# Mutations in a minibinder against an Acetoanaerobium DUF4829 protein

The target was the DUF4829 domain-containing protein from Acetoanaerobium.

Target sequence: MENSEALKVLHHLEDLLKQEDNKAIYDLMTHDFKSRVGMDHYLRLEKYRLNLSLPLCLVHIYEASDEKMMLRVKQESKSDHESFANILFVKEEEMWKLSGVLT

Starting binder sequence: MIEKIKKVLEKIVEKLKSKNVKVKIFGDDLIMLEFEGMDLDKVVKIAEYVLKENGYIILEVDDNSIQFKDKNGKKFSMFIVQ

Computed backbone of the complex, before any changes:
Amino acid sequence: MENSEALKVLHHLEDLLKQEDNKAIYDLMTHDFKSRVGMDHYLRLEKYRLNLSLPLCLVHIYEASDEKMMLRVKQESKSDHESFANILFVKEEEMWKLSGVLT
Amino acid sequence: MIEKIKKVLEKIVEKLKSKNVKVKIFGDDLIMLEFEGMDLDKVVKIAEYVLKENGYIILEVDDNSIQFKDKNGKKFSMFIVQ
Repeated sequence: MENSEALKVLHHLEDLLKQEDNKAIYDLMTHDFKSRVGMDHYLRLEKYRLNLSLPLCLVHIYEASDEKMMLRVKQESKSDHESFANILFVKEEEMWKLSGVLT
Repeated sequence: MIEKIKKVLEKIVEKLKSKNVKVKIFGDDLIMLEFEGMDLDKVVKIAEYVLKENGYIILEVDDNSIQFKDKNGKKFSMFIVQ
């Protein structure tokens, strides 16, 4: 159940990244993020690009709370060293929203 | 050392002067700092300050996160969330 839910959320984010649909990625952001950063500002600035190397493979699901889910993912790497990222989702109004990505 | 980072995180919590701050550590290198009733940028700046004062090297600071390392090169990731 939790593993299936995490994979659905991760695959949704991955699909949006493949499409480069930054408007849809913004809609996936938390309310807190949206209160600080408007859509126009988000779309214009390079610093808001997530810069994840696709494809993403789920490595671990950390249990943070009923309303927060931390995913460790493996991302594509051109070197012989593996590359990982941590992705935090926060549940808002029954939907998982993207809170942050750290590589 | 996990014990050192735990003590430093306690210092961050104390400096924030808020009863609604929680810290969780996942594995040995991933941290979540949860807070309520404060400005996000203030929390990030205080966390950064305390980390620097305790010998950590800041690698990157974003709107809601800090990546840093100890003097041995061990990397940590901190999400700062409301």

Nothing was measured in a laboratory: every structure and every outcome was a computer prediction.

1. The first design changed glutamine 82 to arginine at the binder's C-terminus, where the glutamine had only grazed target Asp32 and Lys68. Predicted binding was far stronger, and this became the running best. Arg82 formed a salt bridge with Asp32, probably because its long, positive side chain could reach the carboxylate. Binder Lys24 also gained a salt bridge with target Glu63, while binder Phe26 and Met32 traded contact with target Ala64 for Glu63 and Met70, respectively. Some of the benefit may have come from that rearrangement.

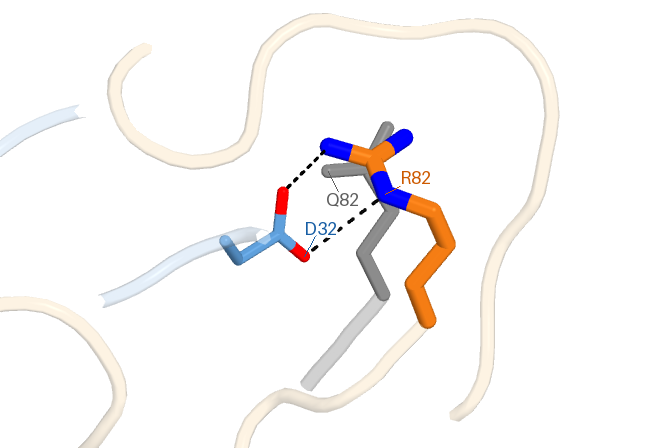
Glutamine 82 to arginine beside target Asp32, with the old side chain in gray, the new one in orange and the target in blue. The close-ups each come from a single predicted structure, whose polar contacts are dashed; the text counts only contacts that most of the models share.

2. In the binder's second strand, the mutation was glutamate 34 to tyrosine. The glutamate had lain against target Lys68 in a salt bridge. The design ranked far worse than the running best and was dropped. Tyr34 still touched Lys68 but offered no negative charge, and binder Lys24 lost its bridge to target Glu63. Aromatic contact apparently could not make up for the missing ion pairs.

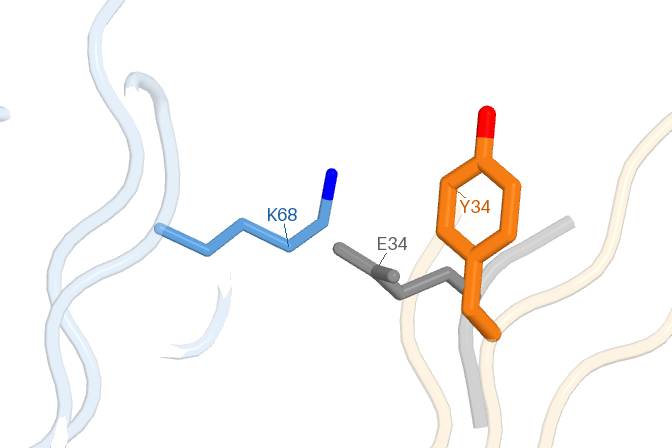
Glutamate 34 to tyrosine, with target Lys68.

3. Changing lysine 24 to leucine altered the first-strand residue that paired with target Glu63. The binder was predicted to bind far more weakly, so the lysine stayed. Leu24 rested against target Ala64 instead, and binder Phe26 and Met32 also returned to that alanine. The salt bridge may therefore have both attracted the target and positioned neighboring binder residues.

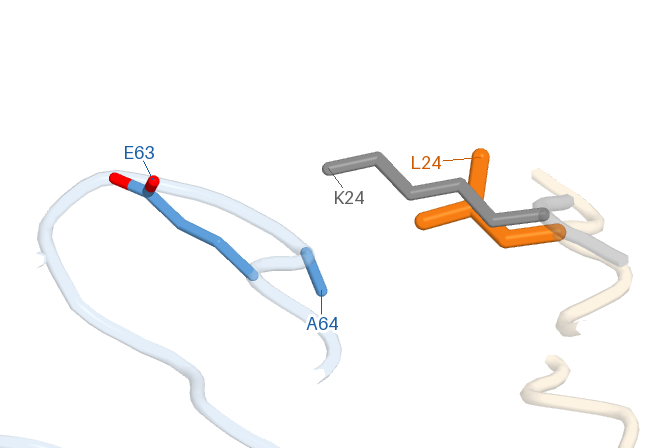
Lysine 24 to leucine, with target Glu63 and Ala64.

4. The mutation of valine 81 to glutamate replaced a fifth-strand residue nestled against target Lys68 and Leu88. It was predicted to destabilize the complex greatly and was discarded. Glu81 kept the Leu88 contact and hydrogen-bonded to target Ser99, but left Lys68 despite their opposite charges. Binder Asn64 lost a hydrogen bond to Ser99. Placing a carboxylate against leucine probably stripped away water without enough compensation.

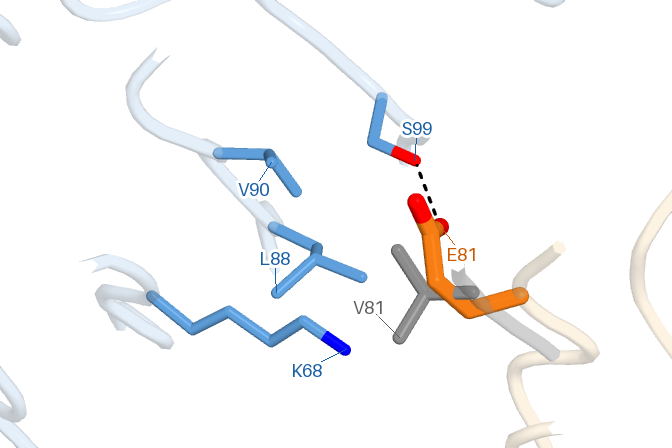
Valine 81 to glutamate, among target Lys68, Leu88, Val90 and Ser99.

5. This design changed leucine 30 to tyrosine in the second strand, where the leucine had touched target Tyr62, Met70 and Asn86. Predicted binding was far weaker, and Leu30 was retained. Tyr30 hydrogen-bonded to Asn86 but lost Tyr62 and Met70, and the bridge from binder Lys24 to target Glu63 broke. The larger, rigid ring seemed a poor fit for this mostly hydrophobic patch.

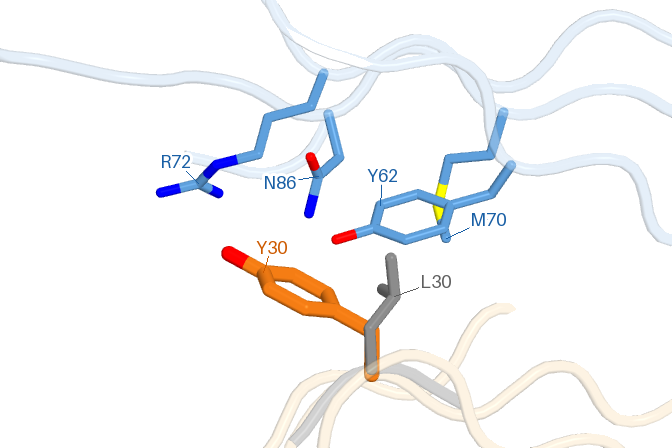
Leucine 30 to tyrosine, with target Tyr62, Met70, Arg72 and Asn86.

6. In the fifth strand, serine 77 to glutamine lengthened a side chain that had only brushed target Leu102. The design ranked better and became the running best, carrying both Gln77 and Arg82 forward. Gln77 lay against Leu102 and hydrogen-bonded to target Asn86 and the backbone of target Thr103. Its length probably let it span a gap, with the methylene groups meeting the leucine and the amide reaching polar partners.

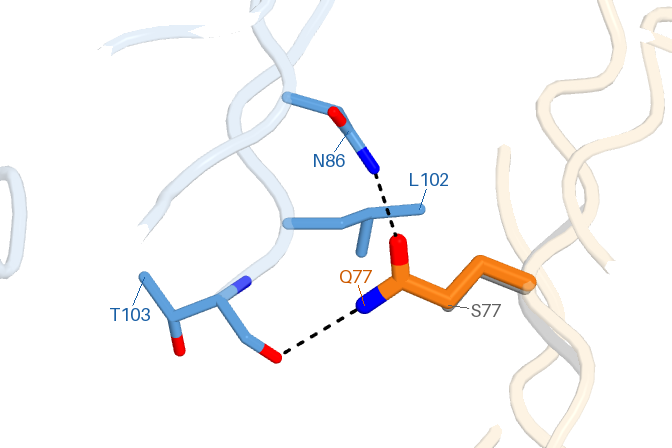
Serine 77 to glutamine, with target Asn86, Leu102 and Thr103.

7. Valine 81 to histidine put a ring where the binder's valine had contacted target Lys68 and Leu88. The mutation was expected to hurt binding and was not kept. His81 left both partners, touching target Val90 and hydrogen-bonding to target Ser99. As with glutamate, binder Asn64 lost a bond to Ser99, suggesting that these larger polar residues merely exchanged hydrogen bonds while sacrificing valine's fit.

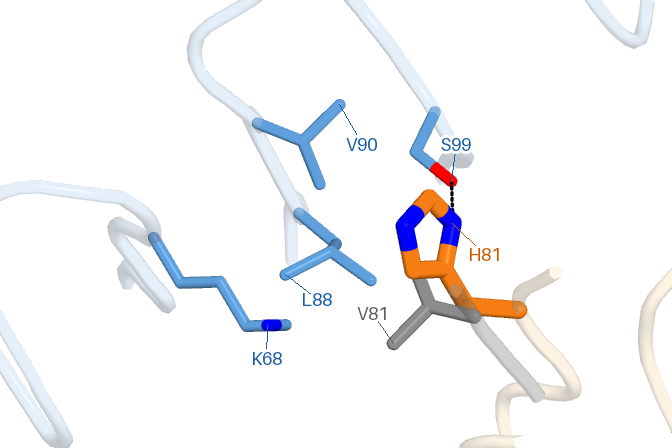
Valine 81 to histidine, among target Lys68, Leu88, Val90 and Ser99.

8. The mutation of tyrosine 49 to serine fell in the binder's second helix, at a residue with no lasting target contact. Predicted binding was about the same, and the running best stood. Ser49 did not engage the target either, which likely explained why removing so large a ring mattered little.

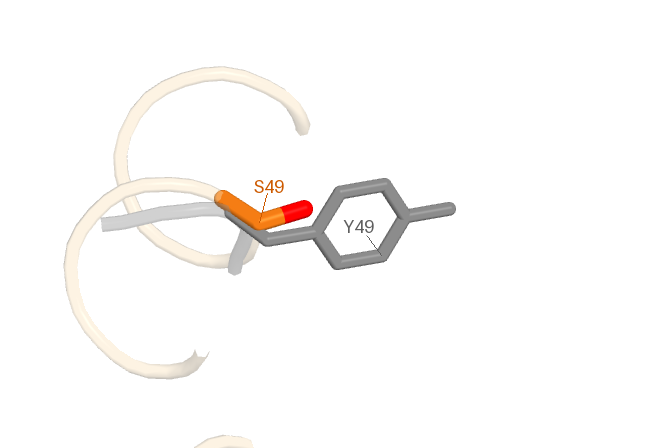
Tyrosine 49 to serine, with no target residue close enough to draw.

9. Serine 65 to threonine added a methyl group to a fourth-strand residue resting on target Leu102. The design ranked about level with the running best and was not adopted. Thr65 kept that contact, so either small side chain apparently sufficed. Elsewhere, binder Asp41 gained a salt bridge with target Arg36, and binder Met32 lost contact with target Lys68.

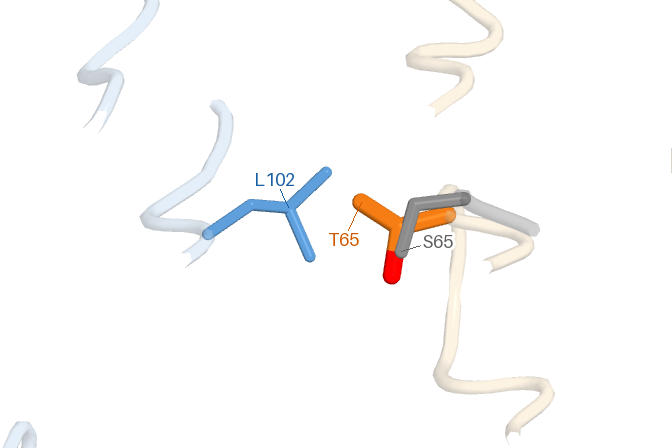
Serine 65 to threonine, beside target Leu102.

10. In a binder loop, glycine 27 to aspartate supplied a side chain where there had been no consistent target contact. Predicted binding hardly changed, and the glycine remained. Asp27 touched target Tyr62 and hydrogen-bonded to it. The contacts did not explain why this added interaction brought no benefit.

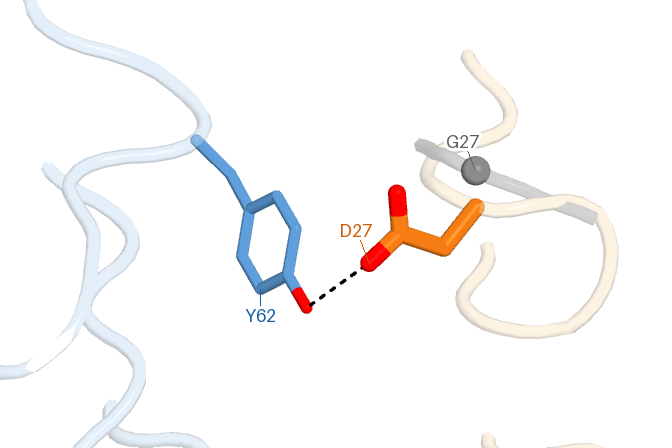
Glycine 27 to aspartate, beside target Tyr62.

11. Glutamate 48 to aspartate shortened a second-helix residue that had no regular partner on the target. The mutation was expected neither to help nor to hurt, and it was left out. Asp48 preserved the charge and likewise stayed clear of the target, so the interface presumably felt little difference.

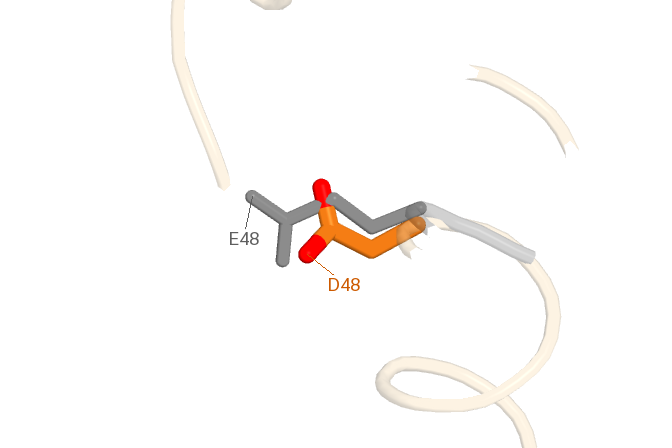
Glutamate 48 to aspartate, with no target residue near enough to show.

12. The mutation of aspartate 63 to serine altered a binder loop residue that lay against target Arg36 in a salt bridge. The design ranked about the same, leaving the running best in place. Ser63 still touched Arg36 and formed a hydrogen bond with it. A neutral polar partner seemed adequate for this arginine.

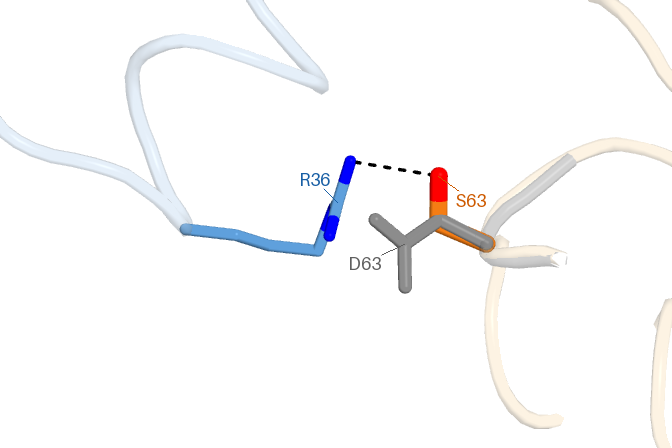
Aspartate 63 to serine, beside target Arg36.

13. In the same loop, aspartate 62 to glycine removed a side chain that had only skimmed target Leu102. Predicted binding was essentially unchanged, and the mutation was set aside. Gly62 made no persistent target contact, suggesting that the aspartate's marginal touch had contributed little.

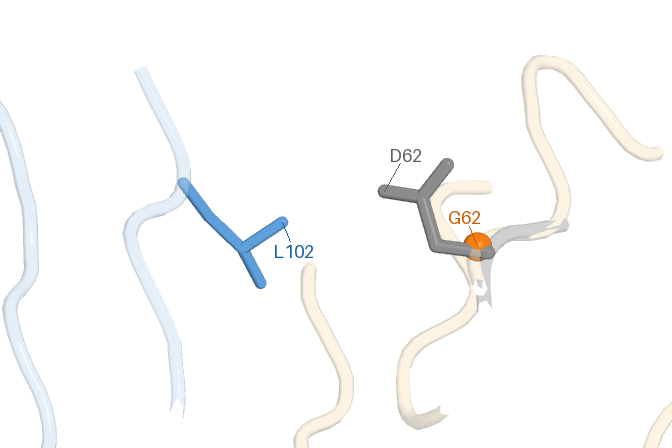
Aspartate 62 to glycine, near target Leu102.

14. This design changed glutamine 77 to phenylalanine. The glutamine had contacted target Leu102 and hydrogen-bonded to target Asn86 and the Thr103 backbone. The binder was predicted to bind more weakly, so Gln77 stayed. Phe77 lay against Leu102 and Thr103, but its ring could not replace the hydrogen bonds, a likely cause of the decline. Binder Asp29 gained a salt bridge with target Arg72, while binder Lys24 lost its bridge with target Glu63.

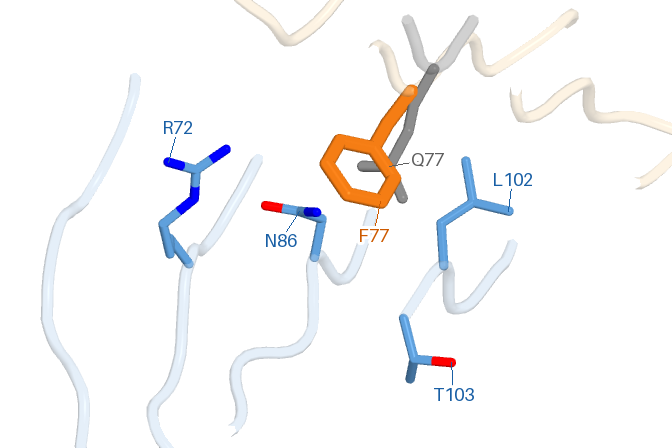
Glutamine 77 to phenylalanine, with target Arg72, Asn86, Leu102 and Thr103.

15. Methionine 78 to glutamate placed a charge at a fifth-strand position in only faint contact with target Leu102. The ranking scarcely moved, and the methionine was kept. Glu78 was similarly peripheral. Side chains alternate sides along a strand, so this one probably pointed away from the surface that binder Gln77 and Phe79 engaged.

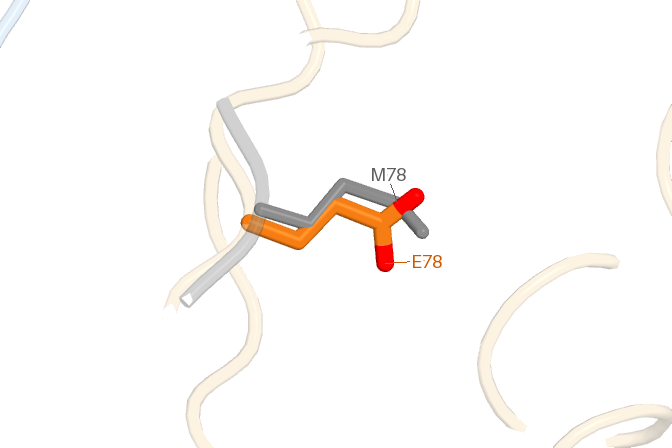
Methionine 78 to glutamate, with no target residue close enough to appear.

16. In the second strand, methionine 32 to isoleucine replaced a residue touching target Lys68, Met70 and Leu88. The mutation was predicted to destabilize the complex and was dropped. Ile32 reached only Met70. Binder Phe26 lost contact with target Glu63 and Met70, and binder Lys24 lost its salt bridge. Although also hydrophobic, the shorter, branched isoleucine probably lacked methionine's flexible reach.

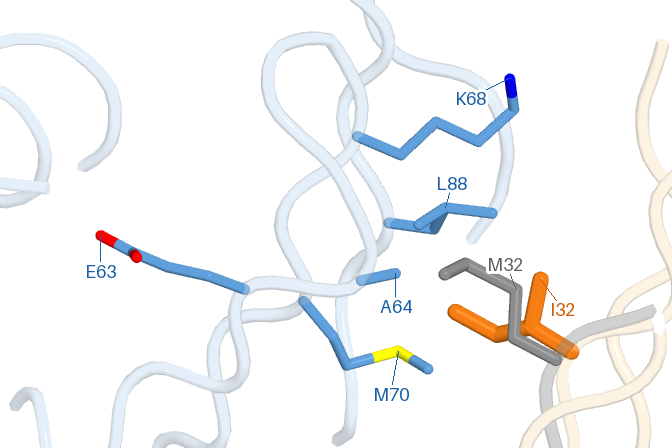
Methionine 32 to isoleucine, with target Glu63, Ala64, Lys68, Met70 and Leu88.

17. Lysine 75 to glutamate reversed the charge of a fifth-strand residue that had no sustained target contact. Predicted binding stayed about level, and the running best was retained. Glu75 found no partner either, so the sign of the charge here seemed unimportant to the interface.

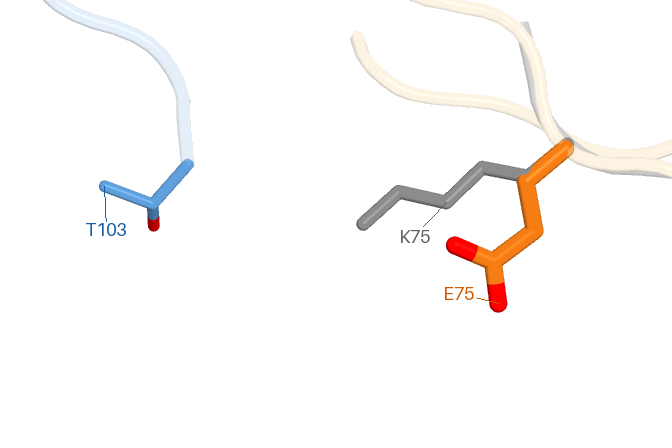
Lysine 75 to glutamate, near target Thr103.

18. Valine 81 to threonine exchanged a methyl for a hydroxyl on the binder residue lying against target Lys68 and Leu88. The design ranked about the same and was not carried forward. Thr81 preserved both contacts. Set beside glutamate and histidine, this suggested that a compact, branched shape mattered more here than being entirely nonpolar.

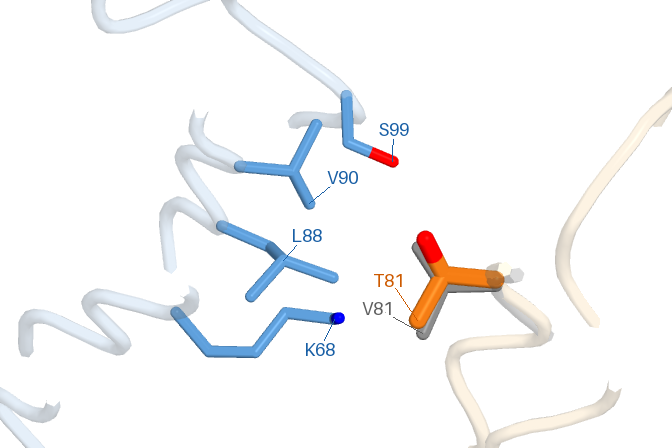
Valine 81 to threonine, among target Lys68, Leu88, Val90 and Ser99.

19. Glutamine 77 to threonine shortened the binder side chain that reached target Asn86, Leu102 and the Thr103 backbone. Predicted binding was far weaker, and the glutamine was kept. Thr77 still touched Leu102 but made neither hydrogen bond. Like serine, it was probably too short to reach those partners, whereas phenylalanine had offered length without polar groups.

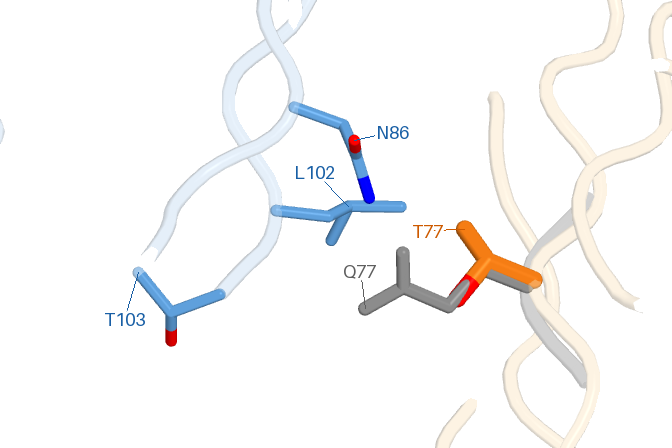
Glutamine 77 to threonine, with target Asn86, Leu102 and Thr103.

The best design overall was design 6, which combined glutamine 82 to arginine with serine 77 to glutamine. It ranked far better than the starting binder, and its interface was predicted with confidence.

Final binder sequence: MIEKIKKVLEKIVEKLKSKNVKVKIFGDDLIMLEFEGMDLDKVVKIAEYVLKENGYIILEVDDNSIQFKDKNGKKFQMFIVR

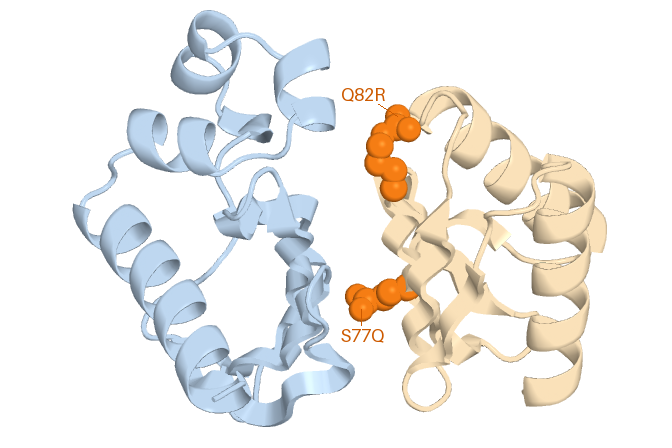
The whole final complex, with the target in pale blue, the binder in pale orange and the mutated side chains, Gln77 and Arg82, as orange spheres.

The predictions favored a binder whose strands covered the target's hydrophobic surface at Tyr62, Met70, Leu88 and Leu102. Binder Phe26, Leu30, Met32, Phe79 and Val81 supplied much of that packing, although neither phenylalanine was mutated. Shape appeared to matter: leucine was preferred to tyrosine at position 30, flexible methionine to isoleucine at 32, and compact valine or threonine to larger polar residues at 81.

Around that surface, the predictions favored long polar side chains: binder Arg82 for target Asp32, binder Lys24 for target Glu63, and binder Gln77 for target Asn86 and the Thr103 backbone. Glutamate was preferred to tyrosine at binder position 34, though its bridge to target Lys68 was absent from the final model, where it lay near the like-charged Glu63. Binder positions 27, 48, 49, 62, 63, 65, 75 and 78 tolerated the mutations tried.

The predictions argued against short or nonpolar residues at binder position 77, against trading established packing for a new hydrogen bond, and against disturbing the Lys24 salt bridge, since every design that lost it ranked worse.